Reshaping a minibinder for a Nocardioides polyketide cyclase

The starting design is an 82-residue, three-helix minibinder against a polyketide cyclase/dehydrase from Nocardioides. Helix 1 pushes its tip between the target's strands and helices, helix 2 runs along several target loops, and helix 3 rests on the strands. Every structure and every effect on binding here is computed, not measured.

Target sequence: MRQTPAMRTRRRWVRVLVEPVRVEESVTFEVPRGAVEVWDFMWDPQSLHVIEQEVTYAGTLPGTPAGQVGEVQVSMHHTGLERQLTALEVVAMEPGRMAMTRTLTAALPSGGRLDVEPTGEHSCRLTQSFHTDVPAGVEASYVDIQRAGLREAALELRDRVLRHFAN

Starting design: MWYWFDRRMQEALRRFAERARDDGDGDVSDVFDELERRYPRRYRKVIREILEKLRKARQDGNSSPETDKFYDELQEVWEELQ

Predicted starting complex, target first:
Amino acid sequence: MRQTPAMRTRRRWVRVLVEPVRVEESVTFEVPRGAVEVWDFMWDPQSLHVIEQEVTYAGTLPGTPAGQVGEVQVSMHHTGLERQLTALEVVAMEPGRMAMTRTLTAALPSGGRLDVEPTGEHSCRLTQSFHTDVPAGVEASYVDIQRAGLREAALELRDRVLRHFAN
Amino acid sequence: MWYWFDRRMQEALRRFAERARDDGDGDVSDVFDELERRYPRRYRKVIREILEKLRKARQDGNSSPETDKFYDELQEVWEELQ
């Protein structure tokens, strides 16, 4: 452990990552609806208005290929006094089965993956994962913050999706 | 759905950086300052690119009242970041 005199008197010693770390969390759960219905709900940008209440816009960015790799989906969120744009790009897709995205508006490289697997005529298994790539040189405690945030988001997504389909 | 998570992560990052700055932890503050310095430039660039596509869509007749309202709102966000 190494410290300088100035850092010791006014600062705590900080450990930084020596190599990149991918932080990834996922949630897997059964939905009592057919895979097609669940896929269509999860994929449609308009479903954001159902899941989230502080969204003033959600949609496919005009000029990008809807329903295909290269589609950009955008949303505007109001949080208290702030407005925040979120934009994502589809980077891989098997319609009705799987999609992968990268987040264009994130400070660190991040993205997600959605998988929908039929388990019956009126049931399916949904897996949603999220990741953030933390580069070397970033303080190690930041990894814990990212992991906790990803986990909380995944669990809340599950709860909101299940609540929607329960009605 | 995919992207509501990103907001929670950005809020957590901001709170952590503020706490580190208040505690006088210069090493932690420097790392977060560098990340925040890079993020505003990238965020602004993405906004500009989206505005250009929305403007073109409006000019080409490929827009809607909802999308035009979004364009106006995003233009305000852009101006606030200048």
């Amino acid at each position: 452990m190494r410290q300088t005199p100035a850092m010791r008197t006014r600062r705590r010693w900080v450990r930084v990552l020596v190599e990149p770390v991918r932080v990834e969390e996922s949630v897997t759960f059964e939905v009592p609806r057919g895979a097609v219905e669940v896929w269509d709900f999860m994929w449609d940008p308009q479903s954001l208005h159902v899941i989230e209440q502080e969204v003033t816009y959600a949609g496919t960015l005009p000029g990008t290929p809807a329903g295909q790799v290269g589609e950009v989906q955008v949303s505007m969120h109001h949080t208290g006094l702030e407005r925040q744009l979120t934009a994502l790009e589809v980077v891989a897709m098997e319609p009705g089965r799987m999609a992968m995205t990268r987040t264009l508006t994130a400070a660190l490289p991040s993205g997600g993956r959605l998988d929908v697997e039929p388990t019956g005529e009126h049931s399916c298994r949904l897996t949603q994962s999220f990741h953030t790539d933390v580069p070397a040189g970033v303080e190690a405690s930041y990894v814990d913050i990212q992991r906790a945030g990803l986990r909380e988001a995944a669990l809340e997504l599950r709860d909101r999706v299940l609540r929607h389909f329960a009605n | 759905m995919w992207y509501w998570f990103d907001r929670r992560m950005q809020e957590a990052l901001r709170r952590f950086a503020e706490r580190a700055r208040d505690d006088g932890d210069g090493d932690v503050s420097d790392v977060f300052d560098e990340l925040e310095r890079r993020y505003p430039r990238r965020y602004r660039k993405v906004i500009r690119e989206i505005l250009e596509k929305l403007r073109k869509a409006r000019q080409d007749g490929n827009s809607s009242p909802e999308t035009d309202k979004f364009y106006d709102e995003l233009q305000e966000v852009w101006e606030e970041l200048q």

Each mutant is compared with the parent sequence, the best design so far. Swaps are always in the binder.

Problem: Binder W4 packs on target L48, E156 and L157, A12 grazes target I145, and E76 pairs with target R83. Would W4->R, A12->G and E76->K likely compromise the binder's hold?

Solution: Unlikely; the predicted hold stays about the same, and the parent sequence stands. The pose shifts and K76 loses its partner. R4 forms a salt bridge with target E156, which may offset lost packing despite the like charge of target R160 nearby.

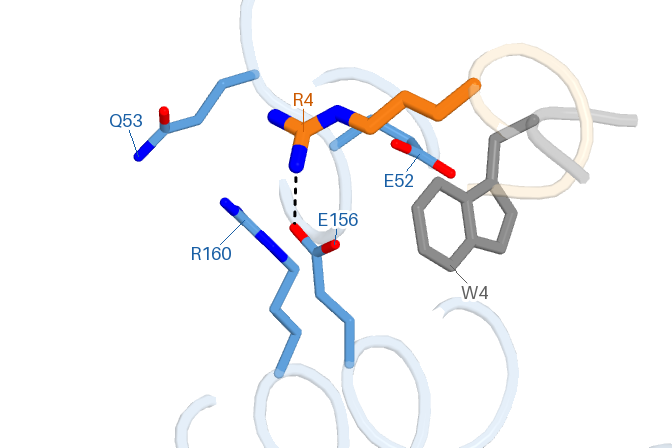
W4->R near target E156 and R160, with the old binder laid onto the new pose; in close-ups, old side chains are gray, new ones orange and target residues blue. The close-ups each come from a single predicted structure, whose polar contacts are dashed; the text counts only contacts that most of the models share.

Problem: Binder Y3 touches target L48, S75 and L88, while R7 makes polar contacts with target E52, H77 and T79. Hypothetically, would Y3->L and R7->H make binding worse or better?

Solution: Better, by prediction, and this mutant becomes the parent sequence. L3 keeps the tyrosine's neighbors and adds target P45, Q73, V74 and T86, while H7 lies against target H77, Q84 and T86. Compact side chains may seat more snugly on these strands, though the credit can't be divided.

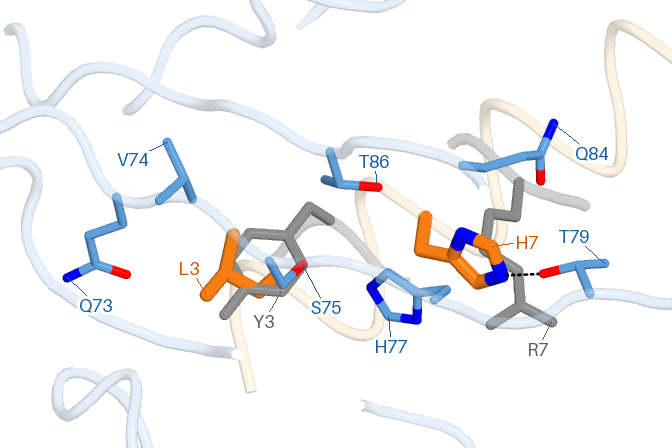
Y3->L and R7->H with target Q73, S75, H77 and T86.

Problem: Binder F5 sits against target F130, A153 and A154, and F70 covers target Y57, V74, M76 and L85. Would you keep or drop the mutant with F5->K and F70->I?

Solution: Drop it; predicted binding suffers badly. K5 puts a charge beside the greasy target F130 and L150, and I70 no longer reaches target V74 or L85. Either could be costly.

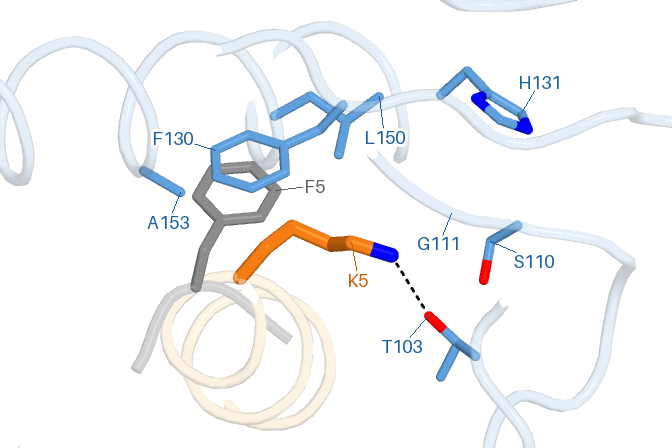
F5->K with target F130, L150 and A153.

Problem: Binder L3 nestles around target S75, K53 touches target L61 and T64, and L74 meets target M76 and L85. What's your verdict on L3->Y, K53->M and L74->V: help, hindrance or neither?

Solution: A predicted hindrance. Y3 hydrogen-bonds to the backbone of target P45 but leaves target V74, S75 and T86. M53 stays on target L61, while the shorter V74 loses target M76. Thinner packing is a plausible cause.

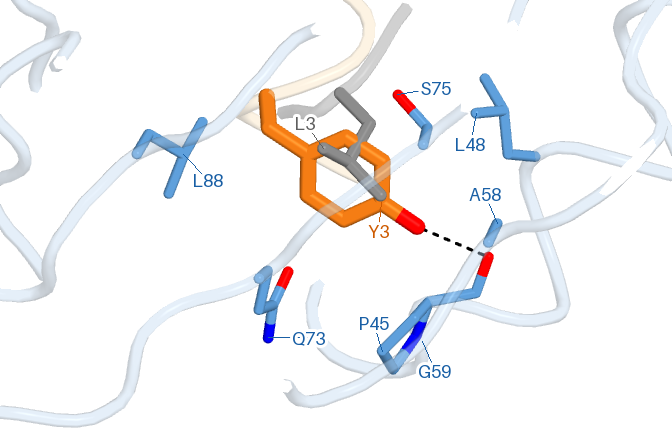
L3->Y with target P45, L48, Q73 and S75.

Problem: Binder E11 brushes target T79 and Q84, R14 bonds with target E82 and Q84, and E73 with target T56, H78 and R83. Are E11->D, R14->F and E73->M a good or bad idea?

Solution: A bad idea; predicted binding drops. D11 remains peripheral, F14 finds no lasting partner and M73 only skims the surface. Nonpolar side chains cannot replace the salt bridges and hydrogen bonds, which probably explains the loss.

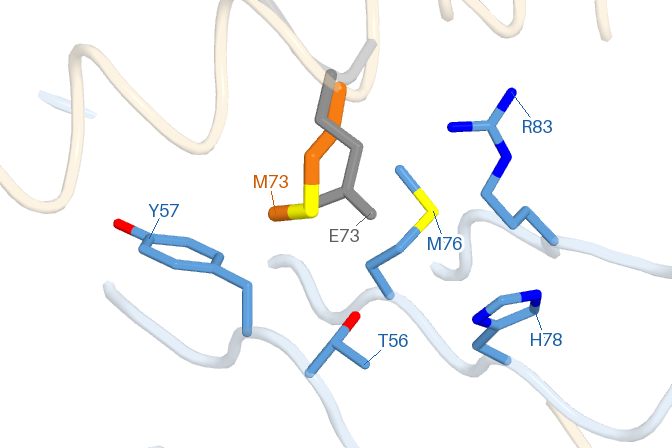
E73->M with target T56, H78 and R83.

Problem: Binder G26 has no regular partner, D27 grazes target W13, and F70 covers the patch around target M76. What's the effect of G26->Y, D27->Y and F70->Y?

Solution: Negative, and strongly so in the prediction. Y26 and Y27 find little to touch, Y70 loses target L85, and binder T67 loses its hydrogen bond to target Y57. The hydroxyl may suit this greasy patch poorly, though the other tyrosines could also disturb the binder's fold.

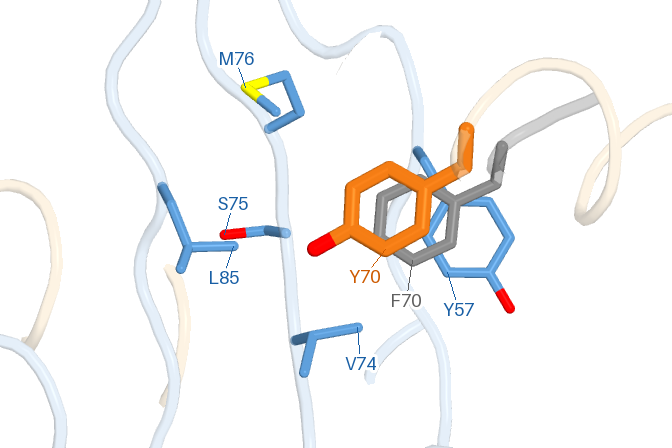
F70->Y with target Y57, V74, M76 and L85.

Problem: Binder L3 contacts the target strand from Q73 to S75, and F5 contacts target F130, A153 and A154. Would L3->F and F5->A likely compromise the hold?

Solution: Yes, the predicted hold weakens. F3 retains only target P45, Q73 and L88, and A5 only target F130. One side chain may be too bulky to settle in, and the other too small to fill its space.

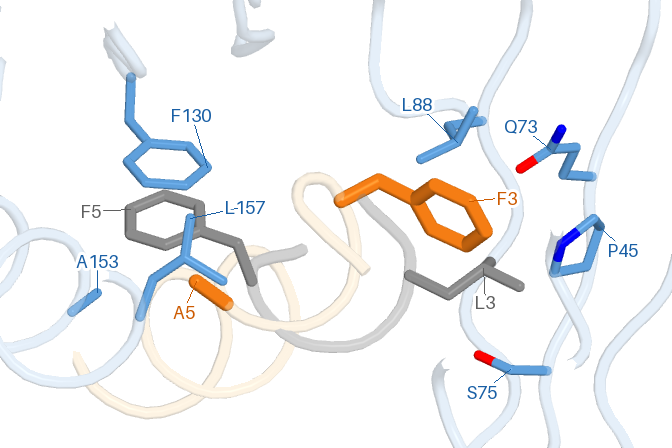
L3->F and F5->A with target Q73, L88, F130 and A153.

Problem: Binder W4 lies across target L48, I51, E156, L157 and R160, and R14 pairs with target E82. Would W4->D and R14->L make binding worse or better?

Solution: Worse, by prediction. D4 keeps only target L48 and brings its negative charge near target E52, while L14 makes no lasting contact. Unlike the earlier arginine, aspartate gains no salt bridge to offset the missing ring, though losing R14 may matter too.

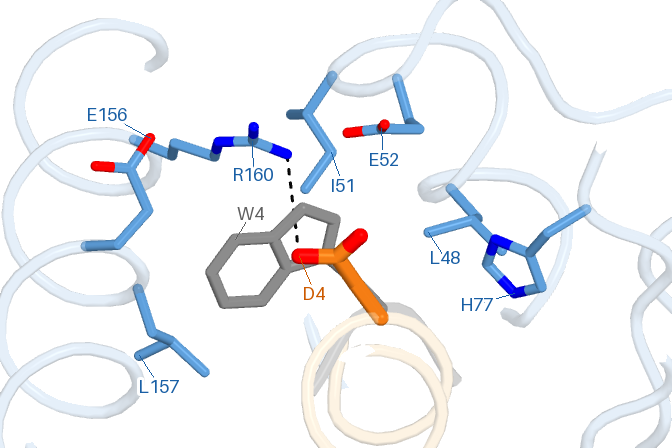
W4->D with target L48, E52 and E156.

Problem: Binder D6 touches target L88 and hydrogen-bonds to target T103, V31 touches target V138, and T67 hydrogen-bonds to target Y57. Keep or drop D6->S, V31->I and T67->Q?

Solution: Either way; predicted binding hardly shifts, so the parent sequence stays. S6 and Q67 preserve those hydrogen bonds, and I31 holds target V138 while adding target P135. Each replacement seems able to do the old job.

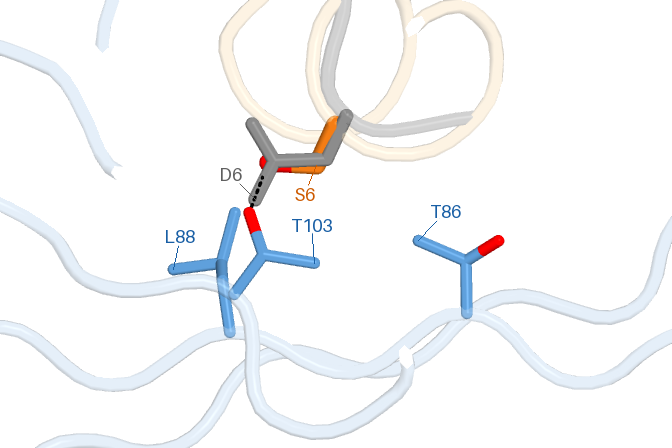
D6->S with target T86, L88 and T103.

Problem: Binder V46 leans on target L104, and E66 on target Y57. Are V46->I and E66->Q a help, a hindrance or neither?

Solution: Neither, really, in the prediction, and neither swap is kept. I46 still meets target L104, while Q66 only grazes target Y57. These conservative changes seem to leave the main contacts intact.

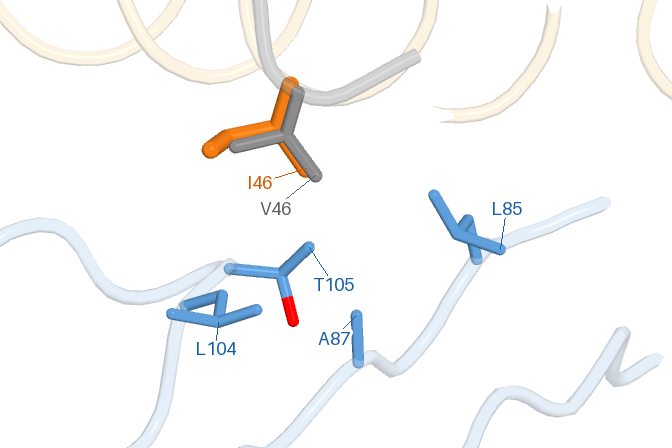
V46->I with target L104 and T105.

Problem: Binder Q10 hydrogen-bonds to target T86 and T105, L54 packs against target L61 and P62, and E80 pairs with target R83. Q10->S, L54->S and E80->P: good idea or bad?

Solution: Bad; predicted binding falls sharply. Both serines fall short of their old contacts, and P80 gives up the salt bridge and may distort the end of its helix. All three helices lose contacts, so no single swap can be blamed.

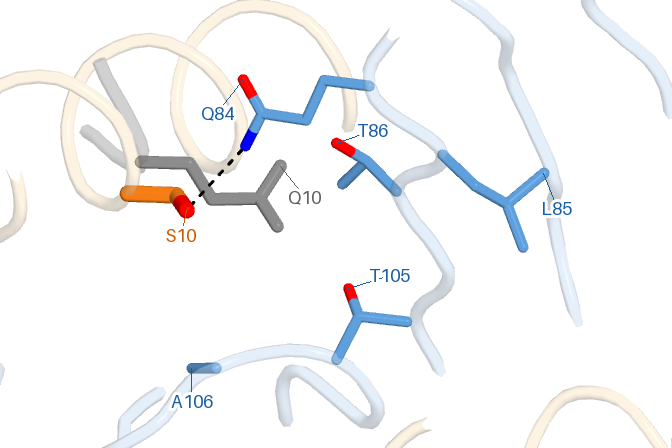
Q10->S with target Q84, T86 and T105.

Problem: Binder R8 pairs with target E156, E66 touches target Y57, and F70 rests on target Y57, V74, M76 and L85. What's the effect of R8->Y, E66->V and F70->D?

Solution: Strongly negative, as predicted. The mutant has no reliable placement on the target, so its contacts can't be read. A carboxylate on a greasy patch is one suspect, and removing R8's charge is another.

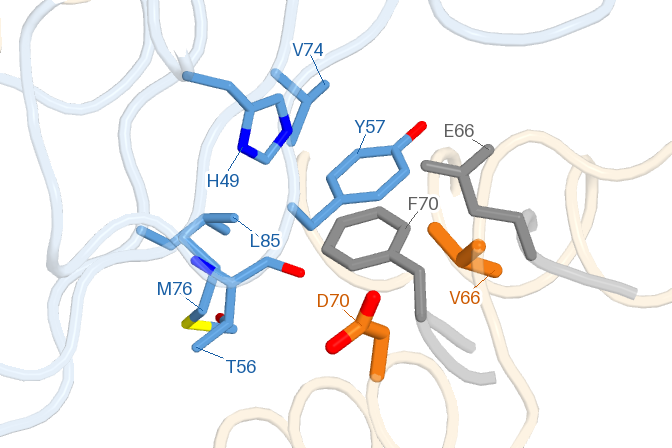
F70->D and E66->V with target Y57, V74, M76 and L85.

Problem: Binder V46 and E66 still rest on target L104 and Y57, respectively. Would V46->I with E66->R likely compromise the hold?

Solution: Unlikely; the predicted hold is about the same, and the parent sequence remains. I46 makes only glancing contacts. R66 hydrogen-bonds to target Q46, H49 and the backbone of target A58, so extra bonds evidently don't guarantee a gain.

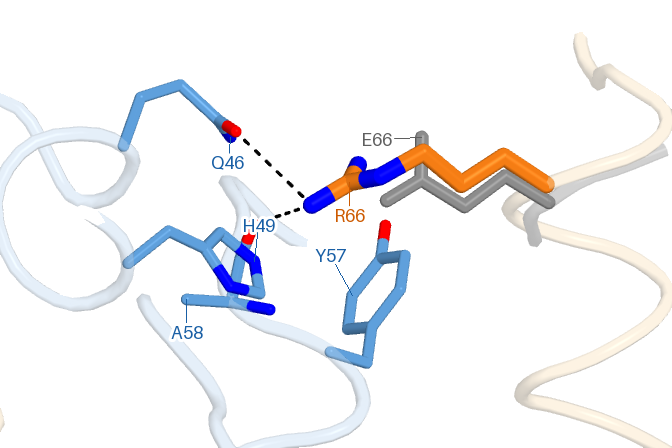
E66->R with target Q46, H49, Y57 and A58.

Problem: Binder W2 sits among target W43, L88, A99 and L114, F5 touches target F130, and Y39 lines the target loop from T105 to A107. Would W2->G, F5->L and Y39->H make binding worse or better?

Solution: Neither, by prediction, so nothing is carried forward. L5 stays on target F130 and reaches target Q128 and L157, while H39 keeps the hydrogen bond to the backbone of target T105. G2 loses nearly all the tryptophan's packing, and the contacts don't explain why that is tolerated.

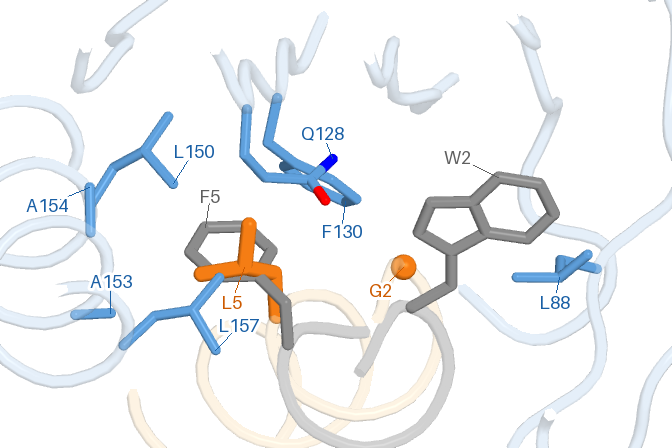
W2->G and F5->L with target L88, Q128, F130 and L157.

Problem: Binder M9 touches target L150, V28 touches target E139 and Y142, and F32 now has no consistent partner. Would you keep or drop M9->V, V28->A and F32->L?

Solution: Keep it; predicted binding improves, and this is the new parent sequence. V9 meets target F130 and A153, A28 largely withdraws, and L32 engages target V138 and Y142. Binder M1 and W2 gain backbone hydrogen bonds with target F41 and M42. Together, the smaller side chains may let the binder settle closer.

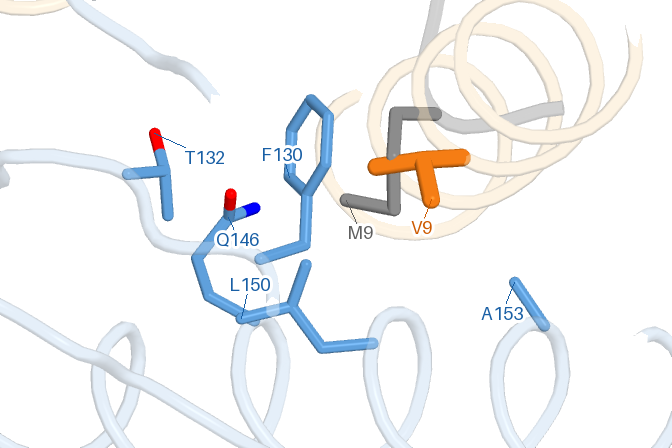
M9->V with target F130, L150 and A153.

Problem: Binder L3 contacts target L48, L88 and Q73 to S75, F5 spans target Q128 to L157 through contacts including F130, and R19 has no regular partner. Your verdict on L3->Y, F5->L and R19->F?

Solution: A predicted hindrance. Y3 reaches the backbone of target P45 but loses target V74, L5 loses target Q128, and F19 finds no partner. The new backbone bonds at the binder's tip disappear. Since L5 was tolerated in another combination, the tyrosine is the likelier suspect.

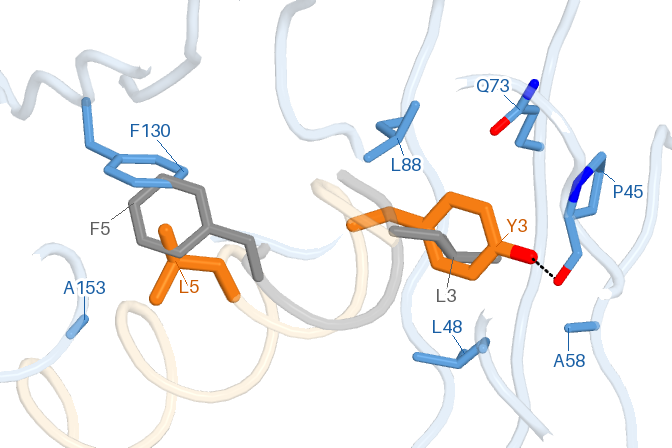
L3->Y and F5->L with target P45, Q73, L88 and F130.

Problem: Binder D6 hydrogen-bonds to target T103 beside target L88 and F130, and Y39 hydrogen-bonds to the backbone of target T105. D6->K and Y39->T: good idea or bad?

Solution: Bad; predicted binding drops steeply, and the parent sequence stands. K6 bonds to target S110 instead, T39 touches only target A107, and the new backbone bonds at the tip are lost. Lysine may be too long for its site and threonine too short, whereas serine and histidine each kept the original bond.

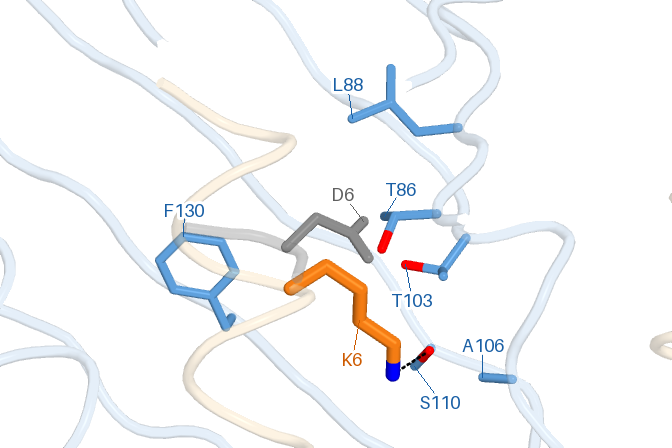
D6->K with target T86, T103, S110 and F130.

The best design carries Y3->L, R7->H, M9->V, V28->A and F32->L. Its modelled interface is confident, and it is predicted to bind far better than the start.

Final design: MWLWFDHRVQEALRRFAERARDDGDGDASDVLDELERRYPRRYRKVIREILEKLRKARQDGNSSPETDKFYDELQEVWEELQ

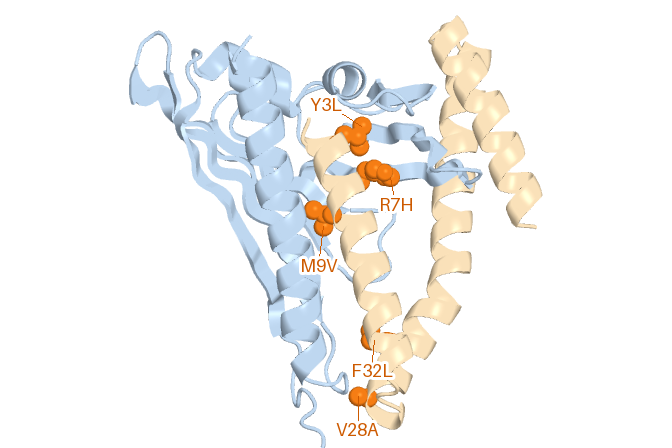
The final complex, with the target pale blue, the binder pale orange and side chains that differ from the start as orange spheres.

Because swaps came in groups, the lessons for single positions are inferences. On helix 1, the predictions favor a close fit: leucine over an aromatic ring at binder position 3, phenylalanine or possibly leucine at 5 against target F130, a short hydrogen-bonding residue at 6 for target T103, and histidine at 7 and valine at 9 in the combinations tried. Position 4 takes tryptophan or arginine, while the tryptophan at 2 may be less essential than it looks.

On helix 2, they favor alanine at 28 with leucine at 32, a side chain at 39 that reaches the backbone of target T105, and leucine at 54 on target L61 and P62. On helix 3, they favor F70 and L74 over target M76 and L85, with E73 and E80 near target R83. Positions 31, 46, 66 and 67 allow some variety.

The predictions argue against lysine at binder positions 5 or 6, aspartate at 4, and trading the charges at 8, 14 or 73 for neutral side chains. Replacing F70 looks especially risky, since every mutant that did so is predicted to bind far worse.